# Designing a minibinder for a HIT domain protein

The target is a HIT domain-containing protein from Myxococcota.

Target sequence: MSTPLWAPWRMPYLLRSDETAKGKGGCFFCEHPRSASAFRENLVVVVQEHASVCLNRYPFTPSHLLVAPRRHVADLAELSNEEYAALMALLRESTVRLRRAVSCSAMNVGFNLGRDAGAGVADHVHGHIVPRWAGDSNFMPVLADVRVMPEYLDDAWQRLYAAFADLPGERAPAPVSPASGEAG

Starting binder: DDNLPTLSGVKLEIVSEDPEYPQVKVIPENKDDYLAFQAALNEKGDVVAVRLYSKDGAKPTAYKLD

Computed backbone of the complex, before any changes:
Amino acid sequence: MSTPLWAPWRMPYLLRSDETAKGKGGCFFCEHPRSASAFRENLVVVVQEHASVCLNRYPFTPSHLLVAPRRHVADLAELSNEEYAALMALLRESTVRLRRAVSCSAMNVGFNLGRDAGAGVADHVHGHIVPRWAGDSNFMPVLADVRVMPEYLDDAWQRLYAAFADLPGERAPAPVSPASGEAG
Amino acid sequence: DDNLPTLSGVKLEIVSEDPEYPQVKVIPENKDDYLAFQAALNEKGDVVAVRLYSKDGAKPTAYKLD
Repeated sequence: MSTPLWAPWRMPYLLRSDETAKGKGGCFFCEHPRSASAFRENLVVVVQEHASVCLNRYPFTPSHLLVAPRRHVADLAELSNEEYAALMALLRESTVRLRRAVSCSAMNVGFNLGRDAGAGVADHVHGHIVPRWAGDSNFMPVLADVRVMPEYLDDAWQRLYAAFADLPGERAPAPVSPASGEAG
Repeated sequence: DDNLPTLSGVKLEIVSEDPEYPQVKVIPENKDDYLAFQAALNEKGDVVAVRLYSKDGAKPTAYKLD
């Protein structure tokens, strides 16, 4: 029996994340896919003509992915047939690579359309791909007065960068190996 | 404590680029068995527990820290 993902300790994150998602220059879904040299810093995994994939900086579970159209529209209904097909194809290919990369036992895949559905960025539609493992929802609610921090996001990015190597699209330059690179 | 097993022999690296949202790197003794982790921080910002995600997709294991 699957348990709904519930993360009450993430509510302050979600509220601040909404304001952070607008960031400098507006929408990060518009801005982050523009320069491959910044993809690693901005957690962008791959950019295609009509859609892109990035990691969520505030994930529910490790390697939580976001898939968004390149165009700044608030609702799926605003996409052309070509854009919608490309978005959904990239979403499907992302689920395959995510499952291979993290060996999750299940996934939640979906869209929050509108702020009242919980969208962190209501003005730019995006799909969520949340990997799941058995029992992954019950650990953190047992610990009183704690907040949950994600895994080190650069490690997650490198894992997904490798897993997406066979997918066409623009990608960051090959990352520096952790053994040879500077540690933060 | 919280009935979680205690993890010893783990190294913690604070690798935060955002002081409001610190990130922690957890390096367990058998790091090759794990792909990811989550950390629980108390109100003071101390890491008090970790959850380790294994590469084989088994149920994630939670530990309190020494």

All structures and outcomes here come from computation, not from experiment.

## The central strands and a flanking loop

Problem: The starting binder is our baseline. What happens if a loop loses a hydroxyl through Tyr21 to Phe?

Solution: The prediction is about level, so Tyr21 stays. Both rings rest against target Tyr58, and Phe also meets target Arg57, suggesting that the ring matters more than its hydroxyl.

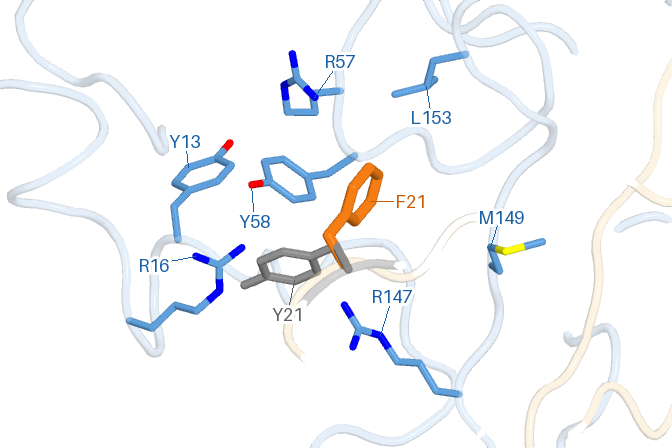
Tyr21 to Phe near target Arg57 and Tyr58, with the old side chain gray, the new one orange and target residues blue. Here and below, any dashes link polar atoms that lie close in one sampled model; a bond that most other predictions lack is treated as absent in the text.

Problem: How does the binder fare with Phe37 to His and Ala39 to Ile, both in strand 3?

Solution: It comes out ahead in the prediction and becomes the baseline. Phe37 pairs its backbone with target Glu151, whereas His hydrogen-bonds to the backbones of target Phe60 and Glu151 and lies against Thr61, Pro62 and Pro150. Ile39 keeps alanine's backbone pairing with target Met149. A polar ring and a strand-favoring branched residue could each help, but this round cannot separate them.

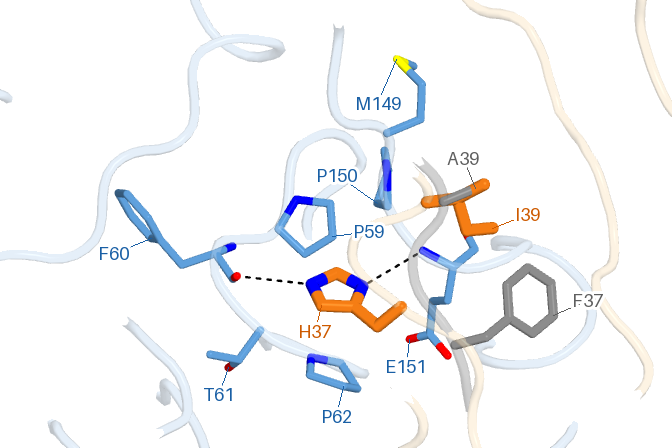
Phe37 to His and Ala39 to Ile beside target Phe60, Pro62, Met149 and Glu151.

Problem: Can two amides give way to hydrocarbons, with Gln23 to Ala in strand 2 and Gln38 to Leu in strand 3?

Solution: The pair is predicted to destabilize the complex greatly and is dropped. Position 23 still touches target Tyr152. Leu38 retains target Val148 and adds Pro150, but loses a backbone bond to Met149. Binder Pro19 and Tyr21 also lose hydrogen bonds, so the disturbance seems to spread.

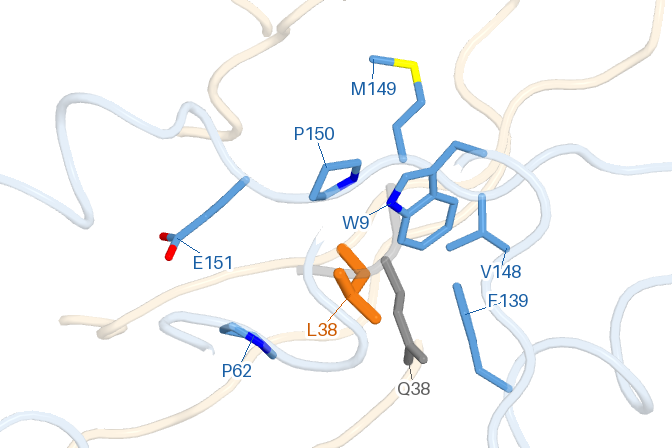
Gln38 to Leu among target Pro62, Val148, Met149 and Pro150.

Problem: What about Lys25 to Leu in strand 2, with Ile39 to Val?

Solution: This design falls far behind in the prediction, and the baseline holds. Leu25 stays against target Tyr152 but cannot replace lysine's salt bridge to Asp155. Val39 preserves the pairing with target Met149, making the missing charge the likelier cause, though binder Tyr21 and Pro22 lose contacts too.

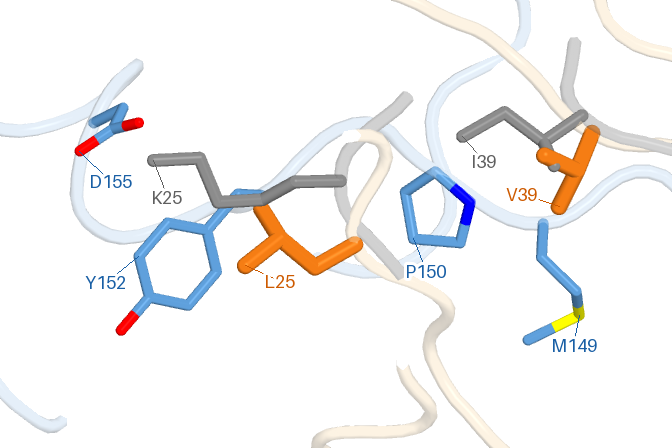
Lys25 to Leu and Ile39 to Val with target Met149, Tyr152 and Asp155.

## The binder's loops

Problem: What follows from Pro19 to Asn and Glu20 to His, in the loop before strand 2?

Solution: They come out behind in the prediction and are not kept. Pro19's backbone bond to target Arg147 and Glu20's salt bridge to target Arg16 both vanish, and neither replacement finds a lasting partner. Removing proline may also loosen the loop.

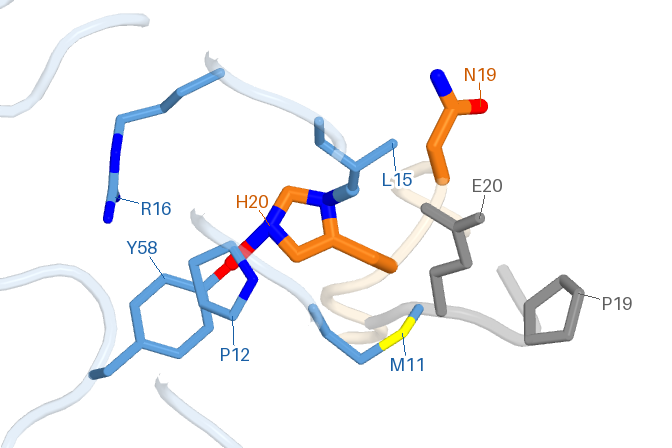
Pro19 to Asn and Glu20 to His near target Leu15, Arg16 and Tyr58.

Problem: Suppose two loops change together, through Pro22 to Asp and Gly57 to Ser. What would you expect?

Solution: A large destabilization is predicted, leaving the baseline unchanged. There, Pro22 nestles against target Arg147 and Met149, while Gly57 only grazes target Ser103. The variant cannot be placed reliably on the target, so blaming the loss of proline's rigid, nonpolar ring is only a guess.

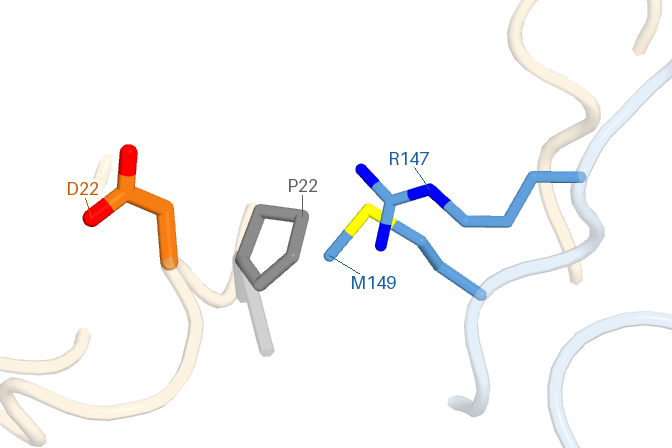
Pro22 to Asp beside target Arg147 and Met149.

## Across the sheet

Problem: How does Val15 to Met in strand 1 combine with a charge reversal in strand 4, Arg51 to Glu?

Solution: Together they are predicted to stabilize the complex, and both carry forward. Met15 leans on target Tyr152, as valine does. Glu51 retains target Phe139 but gives up arginine's hydrogen bonds to Asn138 and the Asp136 backbone. These contacts do not explain the gain.

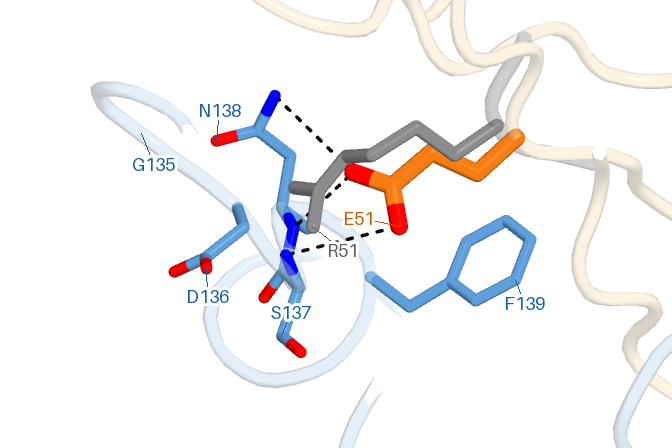
Arg51 to Glu beside target Asp136, Asn138 and Phe139.

Problem: What does a longer side chain do in strand 3, with Ala36 to Gln alone?

Solution: Gln36 comes out ahead in the prediction and joins the baseline. Alanine reaches only target Pro62. Glutamine also contacts target Val102 and Arg159, and hydrogen-bonds to Ser63 and Arg159. Its methylenes probably fill spare room while its amide satisfies polar neighbors.

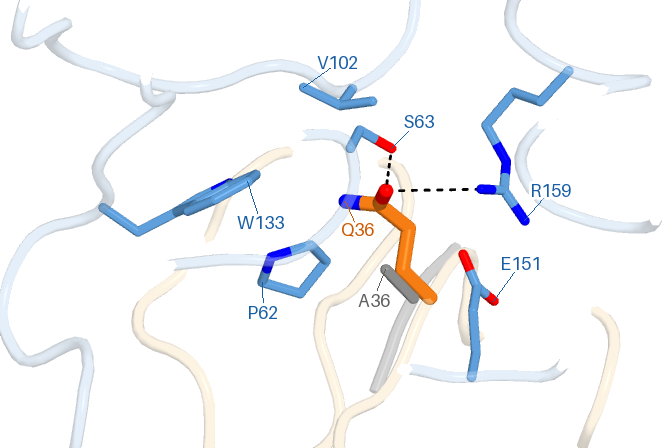
Ala36 to Gln among target Pro62, Ser63, Val102 and Arg159.

Problem: Do Ile27 to Thr in strand 2 and Ser54 to Pro in strand 4 make a difference?

Solution: The prediction puts them ahead, so both are kept. Neither position has a persistent target contact before or after. An effect on the binder's own fold is possible, but the interface offers no explanation.

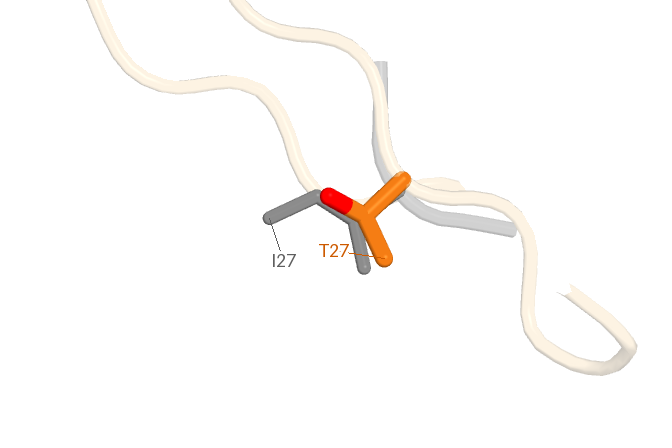
Ile27 to Thr, with no target residue near enough to draw.

## Strand 3 and its neighbors

Problem: Where do the loop substitution Glu20 to Met and the strand 3 substitution Ala40 to Asn leave the design?

Solution: It lands far behind in the prediction and is discarded. Ala40 fits against target Phe139 and Val146, but Asn keeps only Val146. Position 20 trades a faint touch on target Arg147 for packing on Leu15. The binder shifts, and its Leu4 leaves target Val142 and Leu143. A larger, polar residue at 40 may suit this hydrophobic patch poorly.

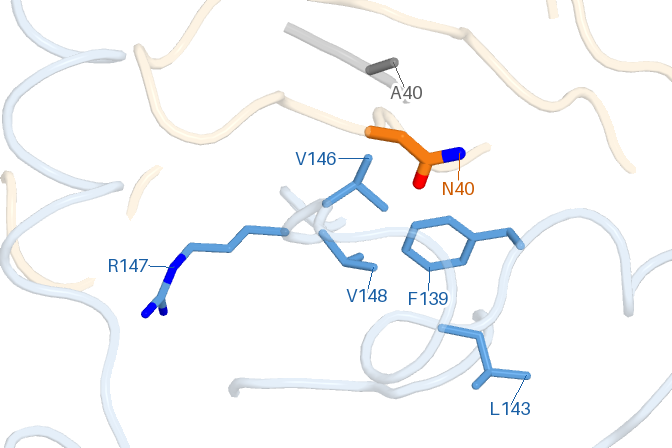
Ala40 to Asn near target Phe139, Leu143 and Val146.

Problem: What is the effect of Gln38 to His together with Val50 to Pro in strand 4?

Solution: They are predicted to destabilize the complex severely, and neither is retained. In the baseline, Gln38 sits against target Pro62 and Val148, and Val50 just brushes target Phe139. No dependable arrangement emerges for the variant. Proline, lacking a backbone NH, may disrupt the sheet, or the histidine ring may fit badly.

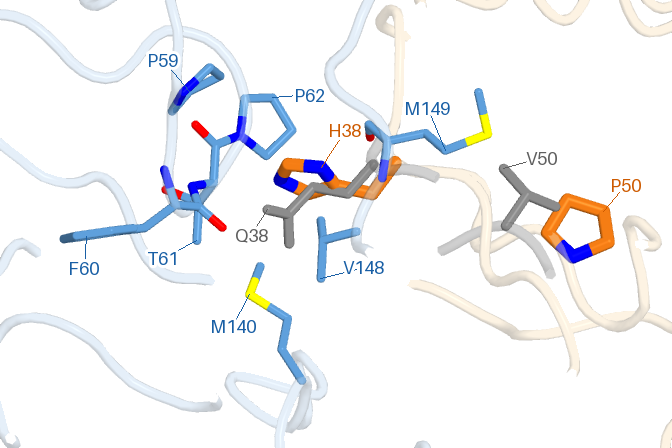
Gln38 to His and Val50 to Pro with target Phe60, Pro62 and Val148.

Problem: And if strand 3 takes Leu35 to Phe with Gln38 to Val?

Solution: The design comes out far behind in the prediction, so the baseline stands. Phe35 reproduces leucine's contacts with target Val102 and Arg159. Val38 keeps target Pro62 but exchanges Val148 for Phe139, and binder Glu51 loses a hydrogen bond to target Asn138 that the current baseline makes. Three rounds replacing Gln38 have now fared badly, which implicates it, although each includes another substitution.

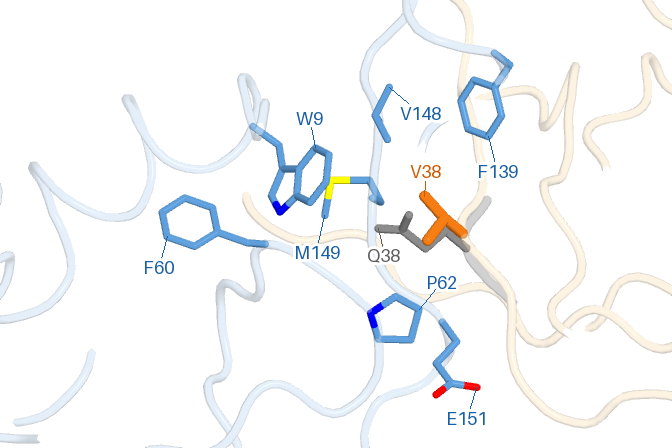
Gln38 to Val among target Pro62, Phe139 and Val148.

## Strand 2 and the wider interface

Problem: What comes of Tyr21 to Glu in the loop and Lys25 to Asn in strand 2?

Solution: Strong destabilization is predicted, and both are dropped. By now Tyr21 contacts target Arg57, Tyr58, Met149, Pro150 and Leu153, whereas Glu holds only Tyr58, albeit with a hydrogen bond. Asn25 scarcely reaches target Tyr152 or Asp155, and the salt bridge is gone. Losing the ring and losing the positive charge probably both hurt.

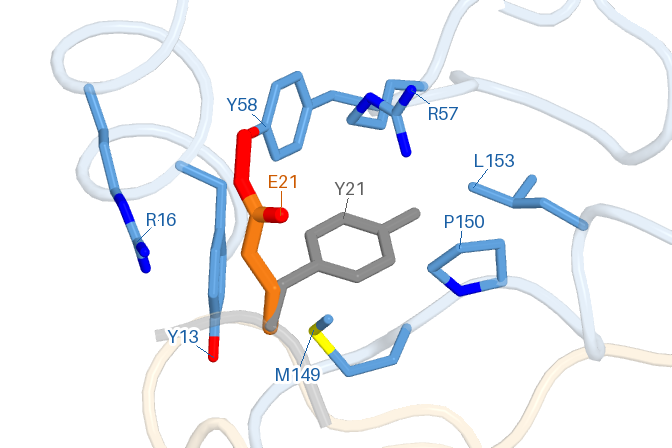
Tyr21 to Glu near target Arg57, Tyr58, Met149 and Leu153.

Problem: How does Gln23 to Val perform alongside the loop substitution Gly57 to Glu?

Solution: This pair comes out behind in the prediction and is set aside. Val23 retains target Tyr152 but loses glutamine's packing on Leu153 and its hydrogen bond to that residue's backbone. Gly57 skims target Ser103 and Trp133, while Glu rests on Ser105, apparently without compensating.

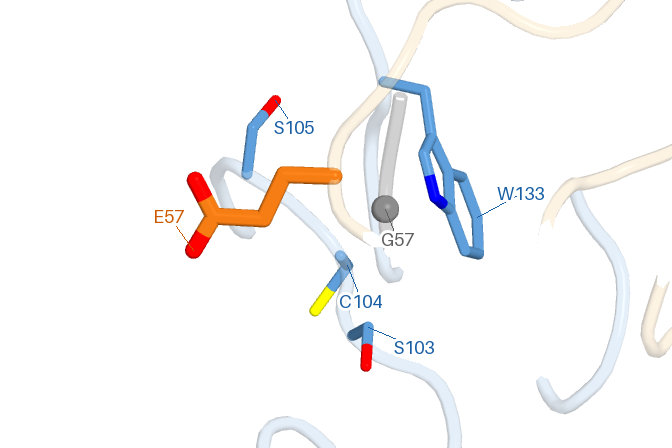
Gly57 to Glu beside target Ser103, Ser105 and Trp133.

Problem: What if Gln36 to Val accompanies a return to a starting residue, Glu51 to Arg?

Solution: The combination is predicted to destabilize the complex and is not adopted. Val36 adds packing on target Trp133 and Glu151 but loses the bond to Ser63. In this baseline, Glu51 hydrogen-bonds to target Ser137 and Asn138 and touches Phe139, whereas Arg meets only Met140. Extra packing seems a poor exchange for those polar contacts.

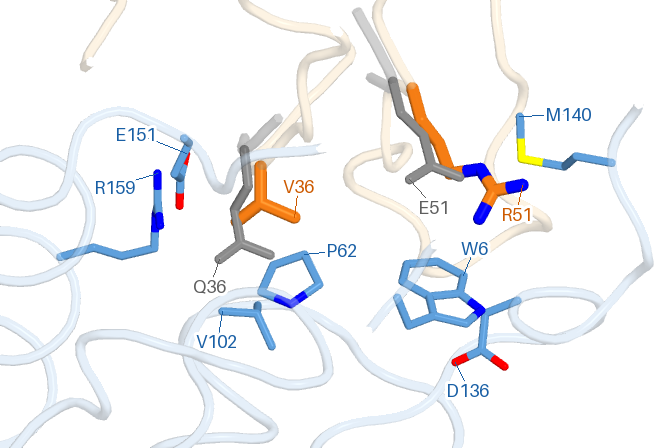
Gln36 to Val and Glu51 to Arg with target Pro62, Val102, Met140 and Arg159.

Problem: What do Val24 to Trp in strand 2 and Asp56 to Asn in a loop bring?

Solution: The prediction is essentially unchanged, and so is the baseline. Position 24 goes from a marginal contact with target Tyr152 to backbone pairing, which needs no indole ring and brings no evident benefit. Position 56 remains at the fringe of target Ser103.

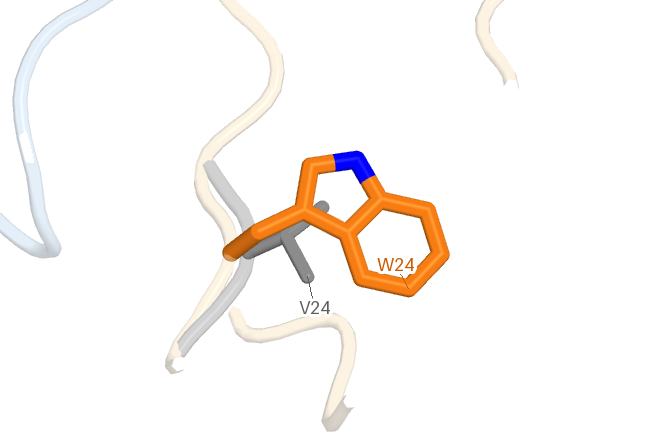
Val24 to Trp, with no target residue close enough to show.

## What this target wants from a binder

The best design carries Val15 to Met, Ile27 to Thr, Ala36 to Gln, Phe37 to His, Ala39 to Ile, Arg51 to Glu and Ser54 to Pro. It comes out far ahead of the start in the prediction, with a confidently modelled interface.

Final binder: DDNLPTLSGVKLEIMSEDPEYPQVKVTPENKDDYLQHQIALNEKGDVVAVELYPKDGAKPTAYKLD

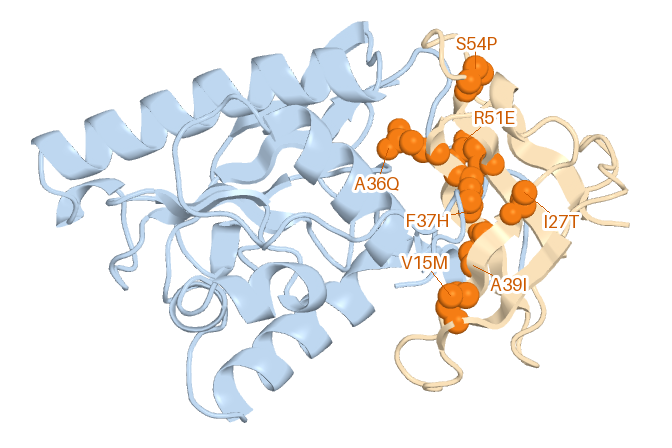
The final complex, with the target pale blue, the binder pale orange and side chains that differ from the start as orange spheres.

The predictions favor a binder that pairs strand to strand, with its His37, Ile39 and Leu41 bonding through the backbone to target Glu151, Met149 and Arg147. Along that strand they favor a long, polar Gln36 reaching target Ser63 and Arg159, the only gain traced to a single substitution. Paired substitutions suggest keeping Gln38 against target Pro62 and Val148, and a small, nonpolar Ala40 against target Phe139 and Val146.

Around this core, the favored binder has an aromatic ring at 21 beside target Tyr58, an amide at 23 for the backbone of target Leu153, and a positive charge at 25 for target Asp155. Its Glu51 offers hydrogen-bond acceptors to the target loop at Ser137 and Asn138. With the caution that paired substitutions share responsibility, the predictions argue against trading the polar residues at 23, 25, 36 and 38 for hydrophobic ones, removing the loop prolines at 19 and 22, or placing proline at 50.